# Refining a helical minibinder against FlgB

The target is FlgB, a rod protein of the bacterial flagellar basal body. Every structure and binding effect described here comes from prediction rather than measurement.

Target sequence: MALVGLERALDVLVMRAQVLAGNLANASTPGYLRRDVPFYEAMRTALAGQPLSRVPTRLDMTSAVRGDGNNTTPEKELAALTETSLLYRTILQLTEKGLAQLQAAITEGRRV

Starting binder: MKIEELEKLVDELDKAYDKAEKNPEGFEELLEVLDKLIDFFSENPDSEVSEIILEFLKFEHDGVKEAIKENQ

Backbone model:
Amino acid sequence: MALVGLERALDVLVMRAQVLAGNLANASTPGYLRRDVPFYEAMRTALAGQPLSRVPTRLDMTSAVRGDGNNTTPEKELAALTETSLLYRTILQLTEKGLAQLQAAITEGRRV
Amino acid sequence: MKIEELEKLVDELDKAYDKAEKNPEGFEELLEVLDKLIDFFSENPDSEVSEIILEFLKFEHDGVKEAIKENQ
Repeated sequence: MALVGLERALDVLVMRAQVLAGNLANASTPGYLRRDVPFYEAMRTALAGQPLSRVPTRLDMTSAVRGDGNNTTPEKELAALTETSLLYRTILQLTEKGLAQLQAAITEGRRV
Repeated sequence: MKIEELEKLVDELDKAYDKAEKNPEGFEELLEVLDKLIDFFSENPDSEVSEIILEFLKFEHDGVKEAIKENQ
């Protein structure tokens, strides 16, 4: 798996965090339907060599709709946002501190 | 998903990478943390992201394992 895939995953996770934060901000907005990012679909498009002019988002048509027409669940949006943030941090570490960088440092000793 | 556990594992990963950068002995600790992360994401498969990150974790894990083996 190439480092390009990790960097593209970072881009997708940033967009997902923005979408989830929007869901949370609209948890009291009548008629609001939550959106999400289909991460695997976005990643497959990028890895297939097709340009991503923007990360796709989709309406969630499966979540239960409340009496006011809103289908968000603030606790679930917050949990998903936190998960997305932790995954972003994980991938960032793999991208910036991955084995290739460690092997270069060890093989040459410390550069300083 | 067990967010508190994941946060602890991500902190451990950061420290393990820092140690491995300074000492080859840190590769063993890094391998252990990667195993924990692989187990974590394997037991929490309901996220779209879990499958892609598992692929990256397994790739990194195998590379670290080979690096340890080559230094013996």

The 72-residue binder has three helices. Helix 1 runs along the target from Ala79 to Leu102, with binder Asp11 pairing with target Arg89, and binder Asp14 and Asp18 with target Lys97. Helix 2 reaches target Leu87 and Ile106. Helix 3 covers a largely hydrophobic surface that includes target Phe39, Tyr40, Ile91 and Leu94.

Each trial edits the binder and is compared with the working design, the best one so far. Edits are carried forward only when the variant is predicted to be better.

## Along the target's long helix

Trial 1 scores Y17F and E60Y against the starting design, and predicted binding is equivalent. In helix 1, Phe17 trades contact with target Leu102 for Gln93, Leu94, Gly98 and Gln101, while staying against Lys97. In helix 3, Tyr60 hydrogen-bonds to the target backbone at Gly98, where Glu60 uses Leu99. The contacts rearrange without net benefit, so neither edit is kept.

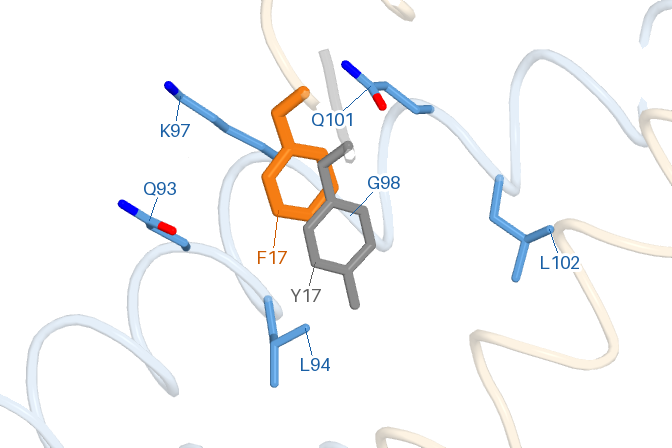
Y17F near target Gln93, Leu94 and Lys97, with the old side chain gray, the new one orange and target residues blue. In every panel, a dashed line is a polar contact in that particular model; the discussion ignores those that don't recur across predictions.

In trial 2, the model estimates that L13D with V64Q diminishes binding. Binder Leu13 and Val64 only graze target Gln93 and Leu99, respectively, yet the variant cannot be placed reliably. Putting polar groups in place of these hydrophobic side chains may disturb the binder's own helix packing.

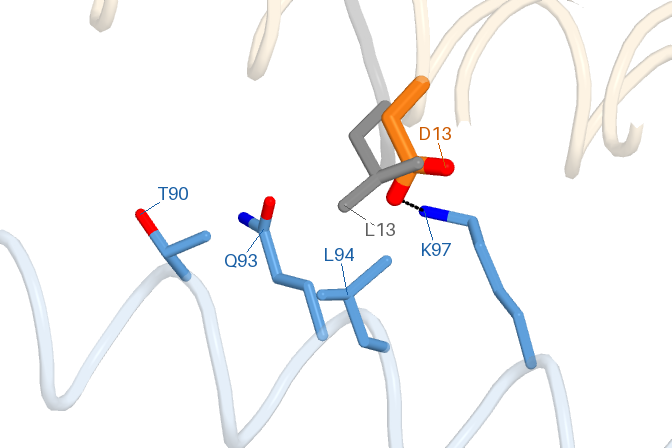
L13D beside target Thr90, Gln93, Leu94 and Lys97.

The trial 3 variant, L6F with A67L, is predicted to bind more tightly and becomes the working design. Binder Phe6 keeps the contact with target Leu86 and adds Leu87. In helix 3, Ala67 hardly reaches target Gln103, whereas Leu67 rests on both Gln103 and Ile106. The pose shifts too. Larger hydrophobic side chains plausibly fill space at both ends of the interface, though their contributions cannot be separated.

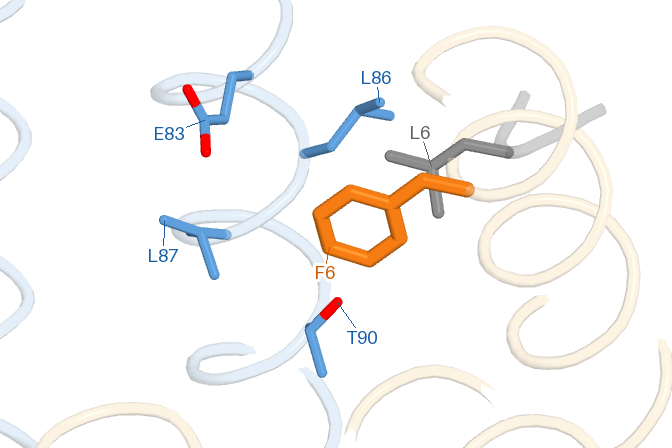
L6F beside target Glu83, Leu86, Leu87 and Thr90.

## The Leu86 and Leu99 patches of the target

With E7D and I52M in trial 4, the predicted interaction suffers greatly. In the working design, Glu7 lies against target Leu86 and Ile52 against target Leu47. Aspartate shortens the first side chain, and methionine makes the second longer and more flexible. No dependable pose emerges to show which matters.

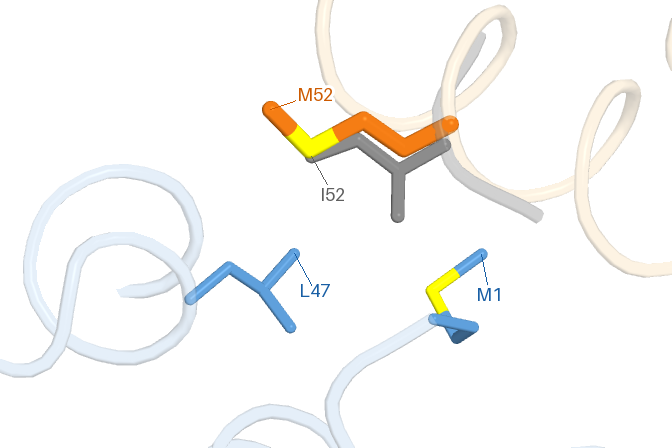
I52M laid onto the earlier design's pose, near target Met1 and Leu47.

Trial 5, V10T with E60M, is dropped, as its computed binding is far worse and its placement uncertain. Binder Val10 sits against target Leu86 and Arg89, and Glu60 against target Leu99. Threonine keeps valine's shape but brings a hydroxyl to a hydrophobic contact, while methionine removes a charge. Either could be costly.

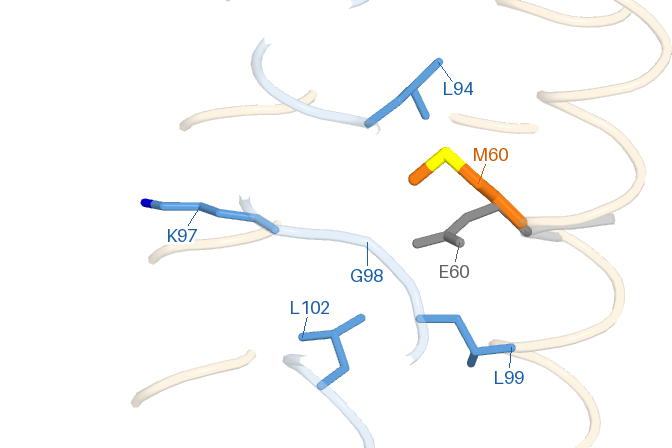
E60M laid onto the earlier design's pose, near target Leu94, Gly98 and Leu99.

Consider trial 6, V10A with F59W, which worsens predicted binding. Alanine removes the branches that binder Val10 presents to target Leu86 and Arg89, and tryptophan enlarges a helix 3 residue that only brushes target Leu99. Lost packing or added crowding might be responsible, but the pose is too uncertain to tell.

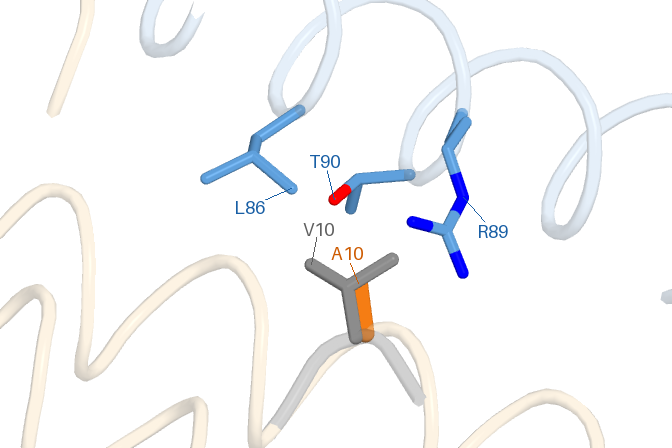
V10A laid onto the earlier design's pose, near target Leu86, Arg89 and Thr90.

Trial 7 tests E48Q and L67M, and modelled binding is judged about the same. At the start of helix 3, Gln48 gives up a salt bridge to target Arg44 and settles against Phe39 and Tyr40. Binder Met67 retains target Gln103 and Ile106 and adds Leu99. Gains and losses may cancel, and the working design stands.

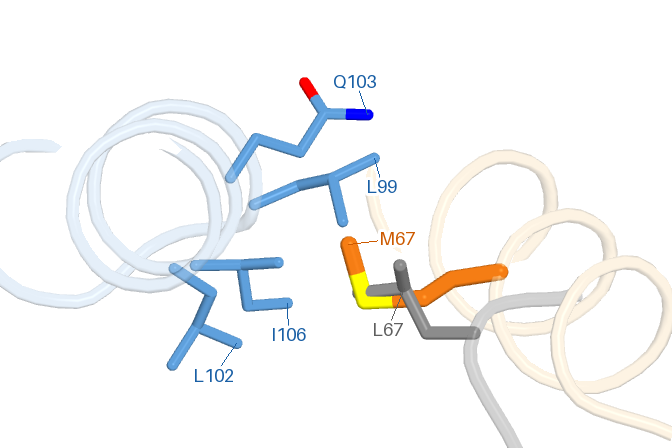
L67M among target Leu99, Leu102, Gln103 and Ile106.

## Around target Gln93, Leu94 and Lys97

The model estimates that Y17L with L57V, in trial 8, boosts binding, and both edits are carried forward. Binder Leu17 keeps target Gln93 and Lys97 but exchanges Leu102 for Leu94, from which the shorter Val57 in helix 3 largely withdraws. Binder Leu13 now meets target Thr90 and Leu94. The smaller side chains may let helix 1 settle closer.

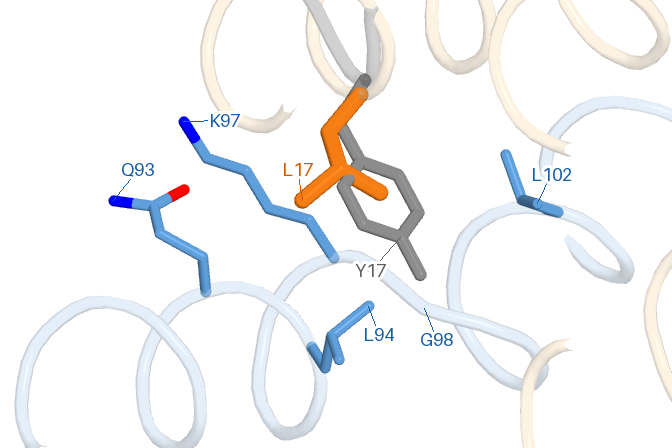
Y17L near target Gln93, Leu94, Lys97 and Leu102.

Trial 9's variant, L17W with I53W, is expected to bind far less tightly, and it has no trustworthy pose. Binder Leu17 fits against target Gln93, Leu94 and Lys97, and Ile53 in helix 3 against target Leu87 and Ile91. Two bulky indole rings probably exceed the available space, although one alone might do the damage.

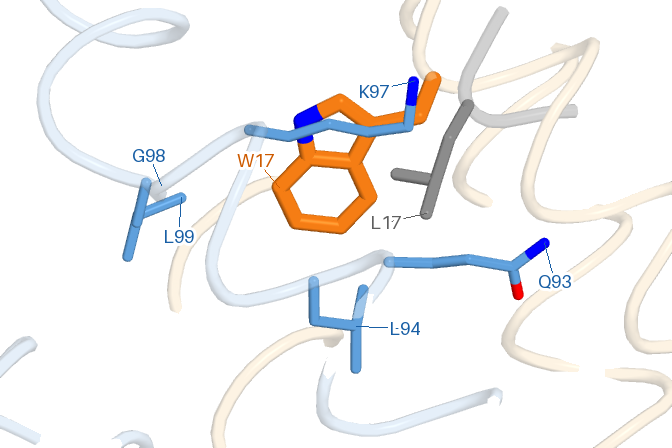
L17W near target Gln93, Leu94, Lys97 and Leu99.

In trial 10, with L17Y and E70A, the modelled interaction suffers. The restored Tyr17 regains target Leu102, but binder Leu13 and Phe56 both lose target Leu94. Near the binder's C-terminus, Ala70 loses a faint contact with target Arg110. Together with trial 8, this suggests that leucine at position 17 allows better packing around target Leu94, though neither trial isolates it.

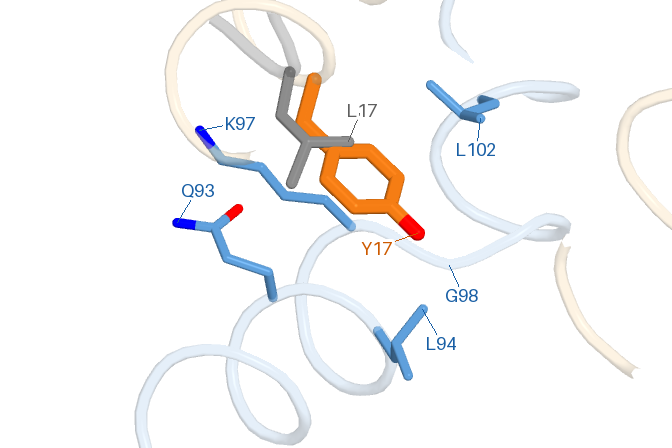
L17Y near target Gln93, Leu94, Lys97 and Leu102.

## The length of helix 1 and its neighbours

Trial 11, I3L with V49A, is a keeper, with better predicted binding. At the tip of helix 1, Leu3 adds target Ala79 to the Thr82 and Glu83 that isoleucine touches. In helix 3, Ala49 stays against target Phe39 but lets go of Leu87. The contacts explain little here, though both new residues favor helices more than the β-branched ones they replace.

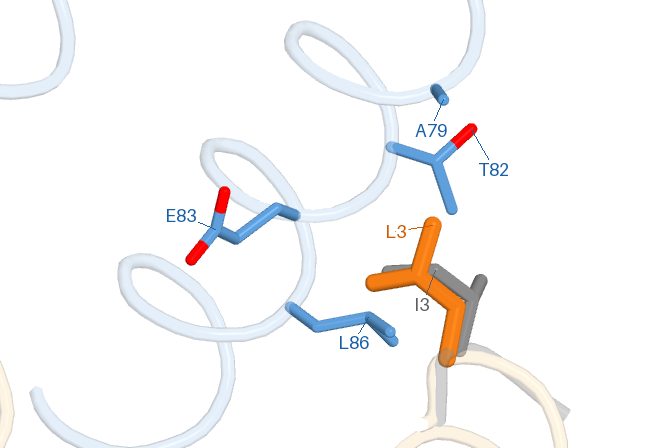
I3L beside target Ala79, Thr82, Glu83 and Leu86.

Consider L17K with E48M in trial 12, which sharply worsens computed binding. Binder Lys17 keeps only target Gln93, losing Leu94 and Lys97, whose positive charge may repel it. Binder Met48 still lies on target Phe39 and Tyr40 but cannot make glutamate's hydrogen bond to the Phe39 backbone. Binder Glu60 also loses its bond to the backbone of target Leu99.

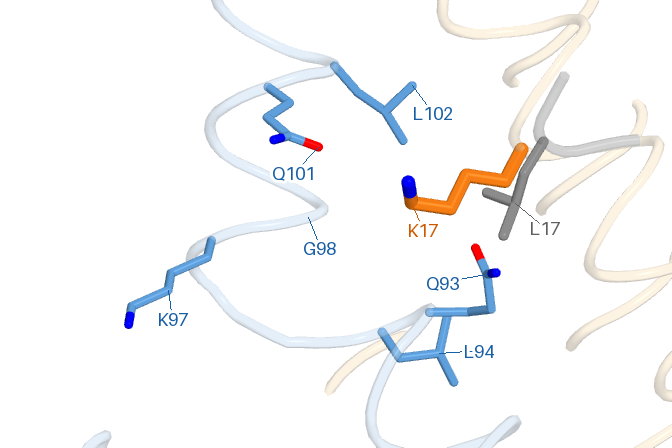
L17K near target Gln93, Leu94 and Lys97.

Trial 13 scores L3M with L34Y, and predicted binding is worse. Binder Met3 holds target Thr82 and Glu83 but loses Ala79. In helix 2, Tyr34 skims target Leu94, just as leucine does. Methionine may fit the tip less well, or tyrosine may strain the binder's fold; the small contact changes do not settle it.

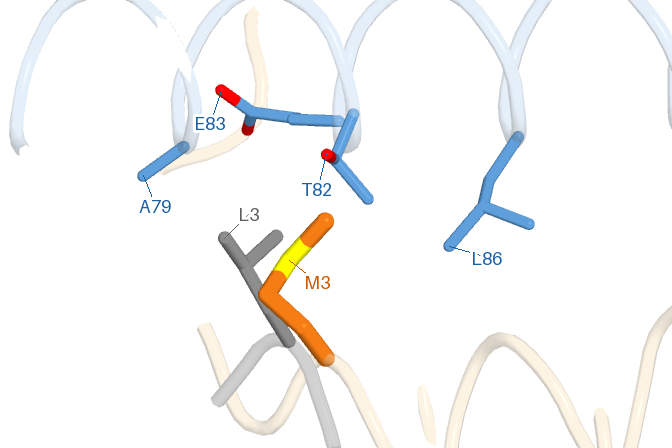
L3M beside target Ala79, Thr82, Glu83 and Leu86.

In trial 14, the model estimates that V10I with E60I greatly diminishes binding, and it finds no convincing pose. Isoleucine adds bulk where binder Val10 meets target Leu86 and Arg89. At position 60, it cannot make glutamate's hydrogen bond to the backbone of target Leu99. Polar, smaller and larger replacements for Val10 have now all fared poorly, hinting at a snug site, but each came with a second edit.

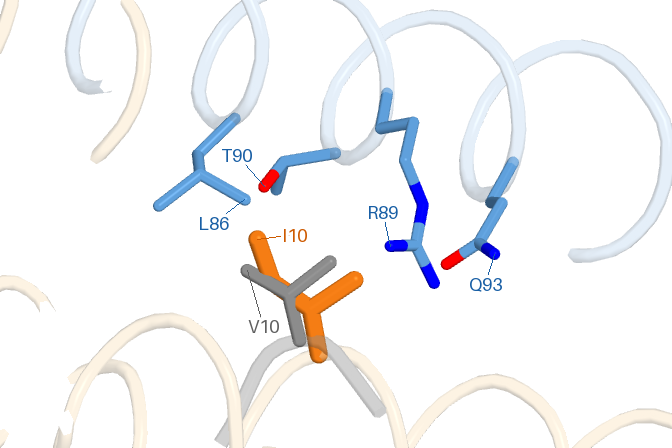
V10I near target Leu86, Arg89, Thr90 and Gln93.

## Target Leu87, Phe39 and the surrounding surface

The trial 15 variant, F27Y with I53V, is predicted to bind more tightly and takes over as the working design. In helix 2, Tyr27 keeps phenylalanine's contacts with target Leu102 and Ile106, while Val53 keeps isoleucine's with target Leu87 and Ile91. The new contacts lie elsewhere: binder Ser50 reaches target Leu87, and binder Phe56 reaches target Met43. Trimming position 53 may let helix 3 approach more closely.

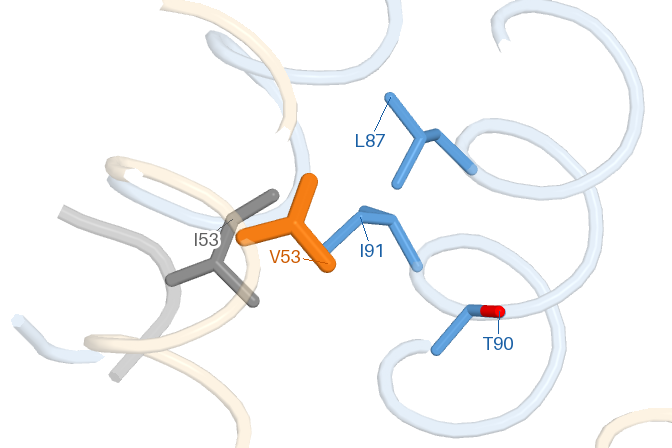
I53V against target Leu87, Thr90 and Ile91.

With F6L and S47D in trial 16, the predicted interaction suffers. Binder Leu6 keeps target Leu86 but loses Leu87, as does binder Ser50. In the loop before helix 3, Ser47 hydrogen-bonds to target Glu83; aspartate instead puts a like charge beside it. A new salt bridge to target Arg16 apparently fails to offset these costs.

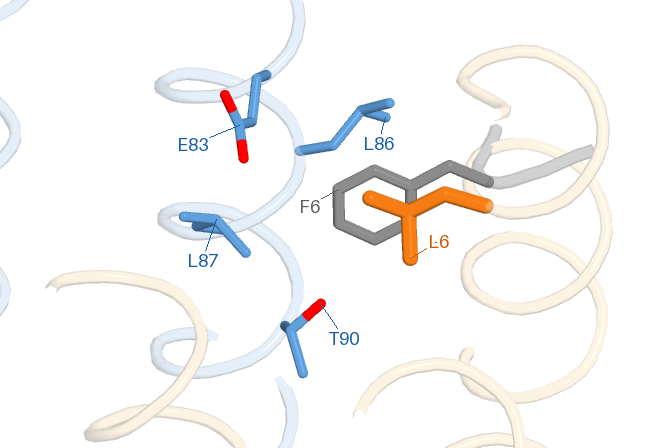
F6L beside target Glu83, Leu86, Leu87 and Thr90.

Trial 17 combines D14N, D39V, E51Q and I52V, and all are kept because computed binding is better. Binder Val52 adds target Met43 to Phe39 and Tyr40, and binder Glu48 gains a salt bridge to target Arg58. Meanwhile, Asn14 stays on target Gln93 but forfeits the salt bridge to Lys97, and Gln51 loses a hydrogen bond to target Tyr40. Position 39, in helix 2, makes no lasting target contact before or after. Closer hydrophobic packing may outweigh the polar losses, but no single edit can be credited.

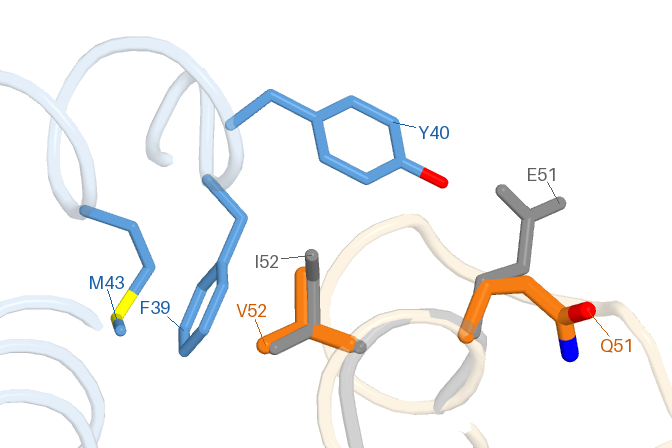
I52V and E51Q beside target Phe39, Tyr40 and Met43.

Consider trial 18, A49D with F56V, which makes predicted binding much worse. In the middle of helix 3, Phe56 spans target Met1, Gly5, Leu6, Ala9, Met43 and Ile91, whereas valine reaches only Leu6 and Ile91. Binder Asp49 leaves target Arg16 and Phe39 and sets its charge against Leu87. An underfilled pocket and a charge on a hydrophobic surface are both plausible causes.

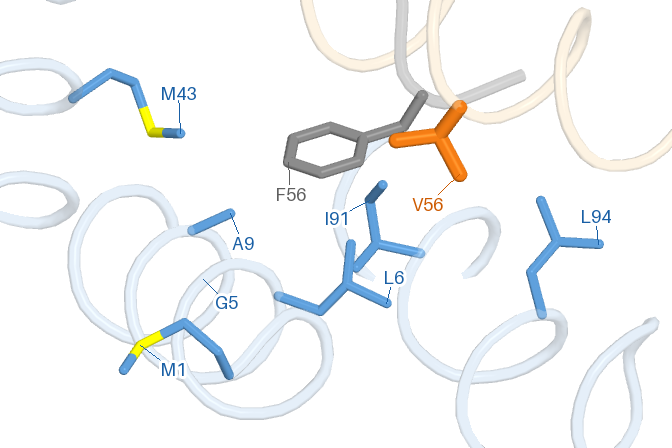
F56V among target Met1, Gly5, Leu6, Ala9, Met43 and Ile91.

Trial 19 tests E7D with A20V, and modelled binding is judged far worse, with no reliable placement. Aspartate shortens binder Glu7's reach toward target Leu86, while valine enlarges Ala20 where it meets target Leu102. Both also favor helices less. E7D appears in trial 4's steep loss too, which makes it a suspect without proving the case.

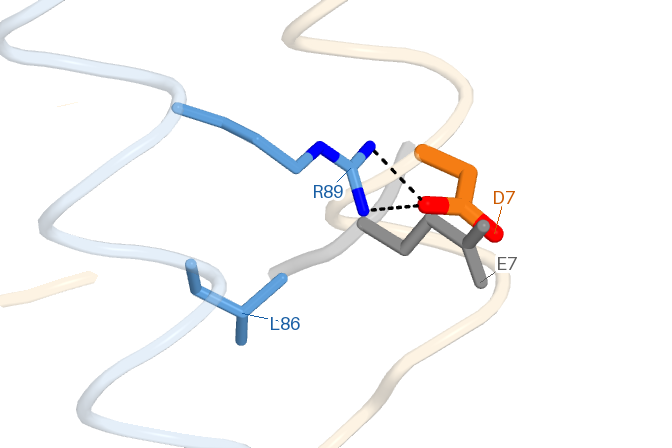
E7D near target Leu86 and Arg89.

## The resulting complex

The best design overall is the one from trial 17. It carries the edits of trials 3, 8, 11, 15 and 17, is predicted to bind far better than the start, and has a confidently modelled interface.

Final binder: MKLEEFEKLVDELNKALDKAEKNPEGYEELLEVLDKLIVFFSENPDSEASQVVLEFVKFEHDGVKELIKENQ

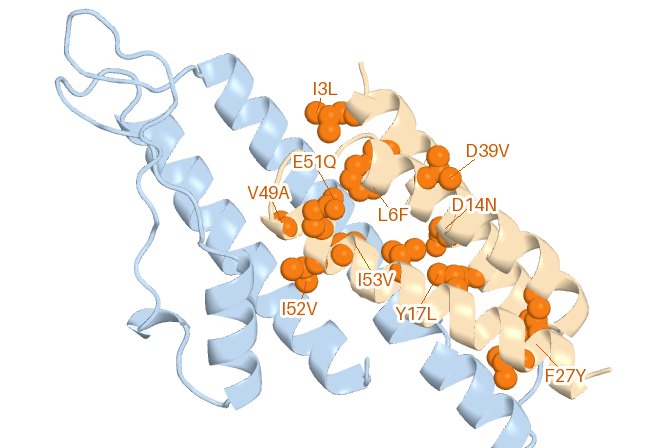
The whole final complex, with the target pale blue, the binder pale orange and side chains that differ from the start as orange spheres.

## What FlgB wants from a binder

Because the edits came in groups, preferences at single positions remain inferences. The predictions favor large hydrophobic side chains at a few binder sites: Phe6 on target Leu86 and Leu87, Phe56 in the pocket between target Leu6, Met43 and Ile91, and leucine or methionine at position 67 by target Ile106, where binder Tyr27 also sits.

Elsewhere they favor small or medium aliphatic residues: Leu3 by target Ala79, Val10 on target Leu86, Leu13 and Leu17 along target Thr90 to Lys97, and Ala49, Val52 and Val53 across target Phe39, Met43 and Leu87.

Polar residues complete the modelled interface. Binder Asp11, Asp18 and Glu48 pair with target Arg89, Lys97 and Arg58, respectively. Binder Ser47 hydrogen-bonds to target Glu83, and binder Glu60 to the backbone of target Leu99.

The predictions argue against tryptophan at binder positions 17 and 53, charges at 13, 17 and 49, and an acid at 47. They also discourage replacing Val10, shortening Glu7 or Phe56, and swapping Glu48 or Glu60 for side chains that cannot hydrogen-bond to the target backbone.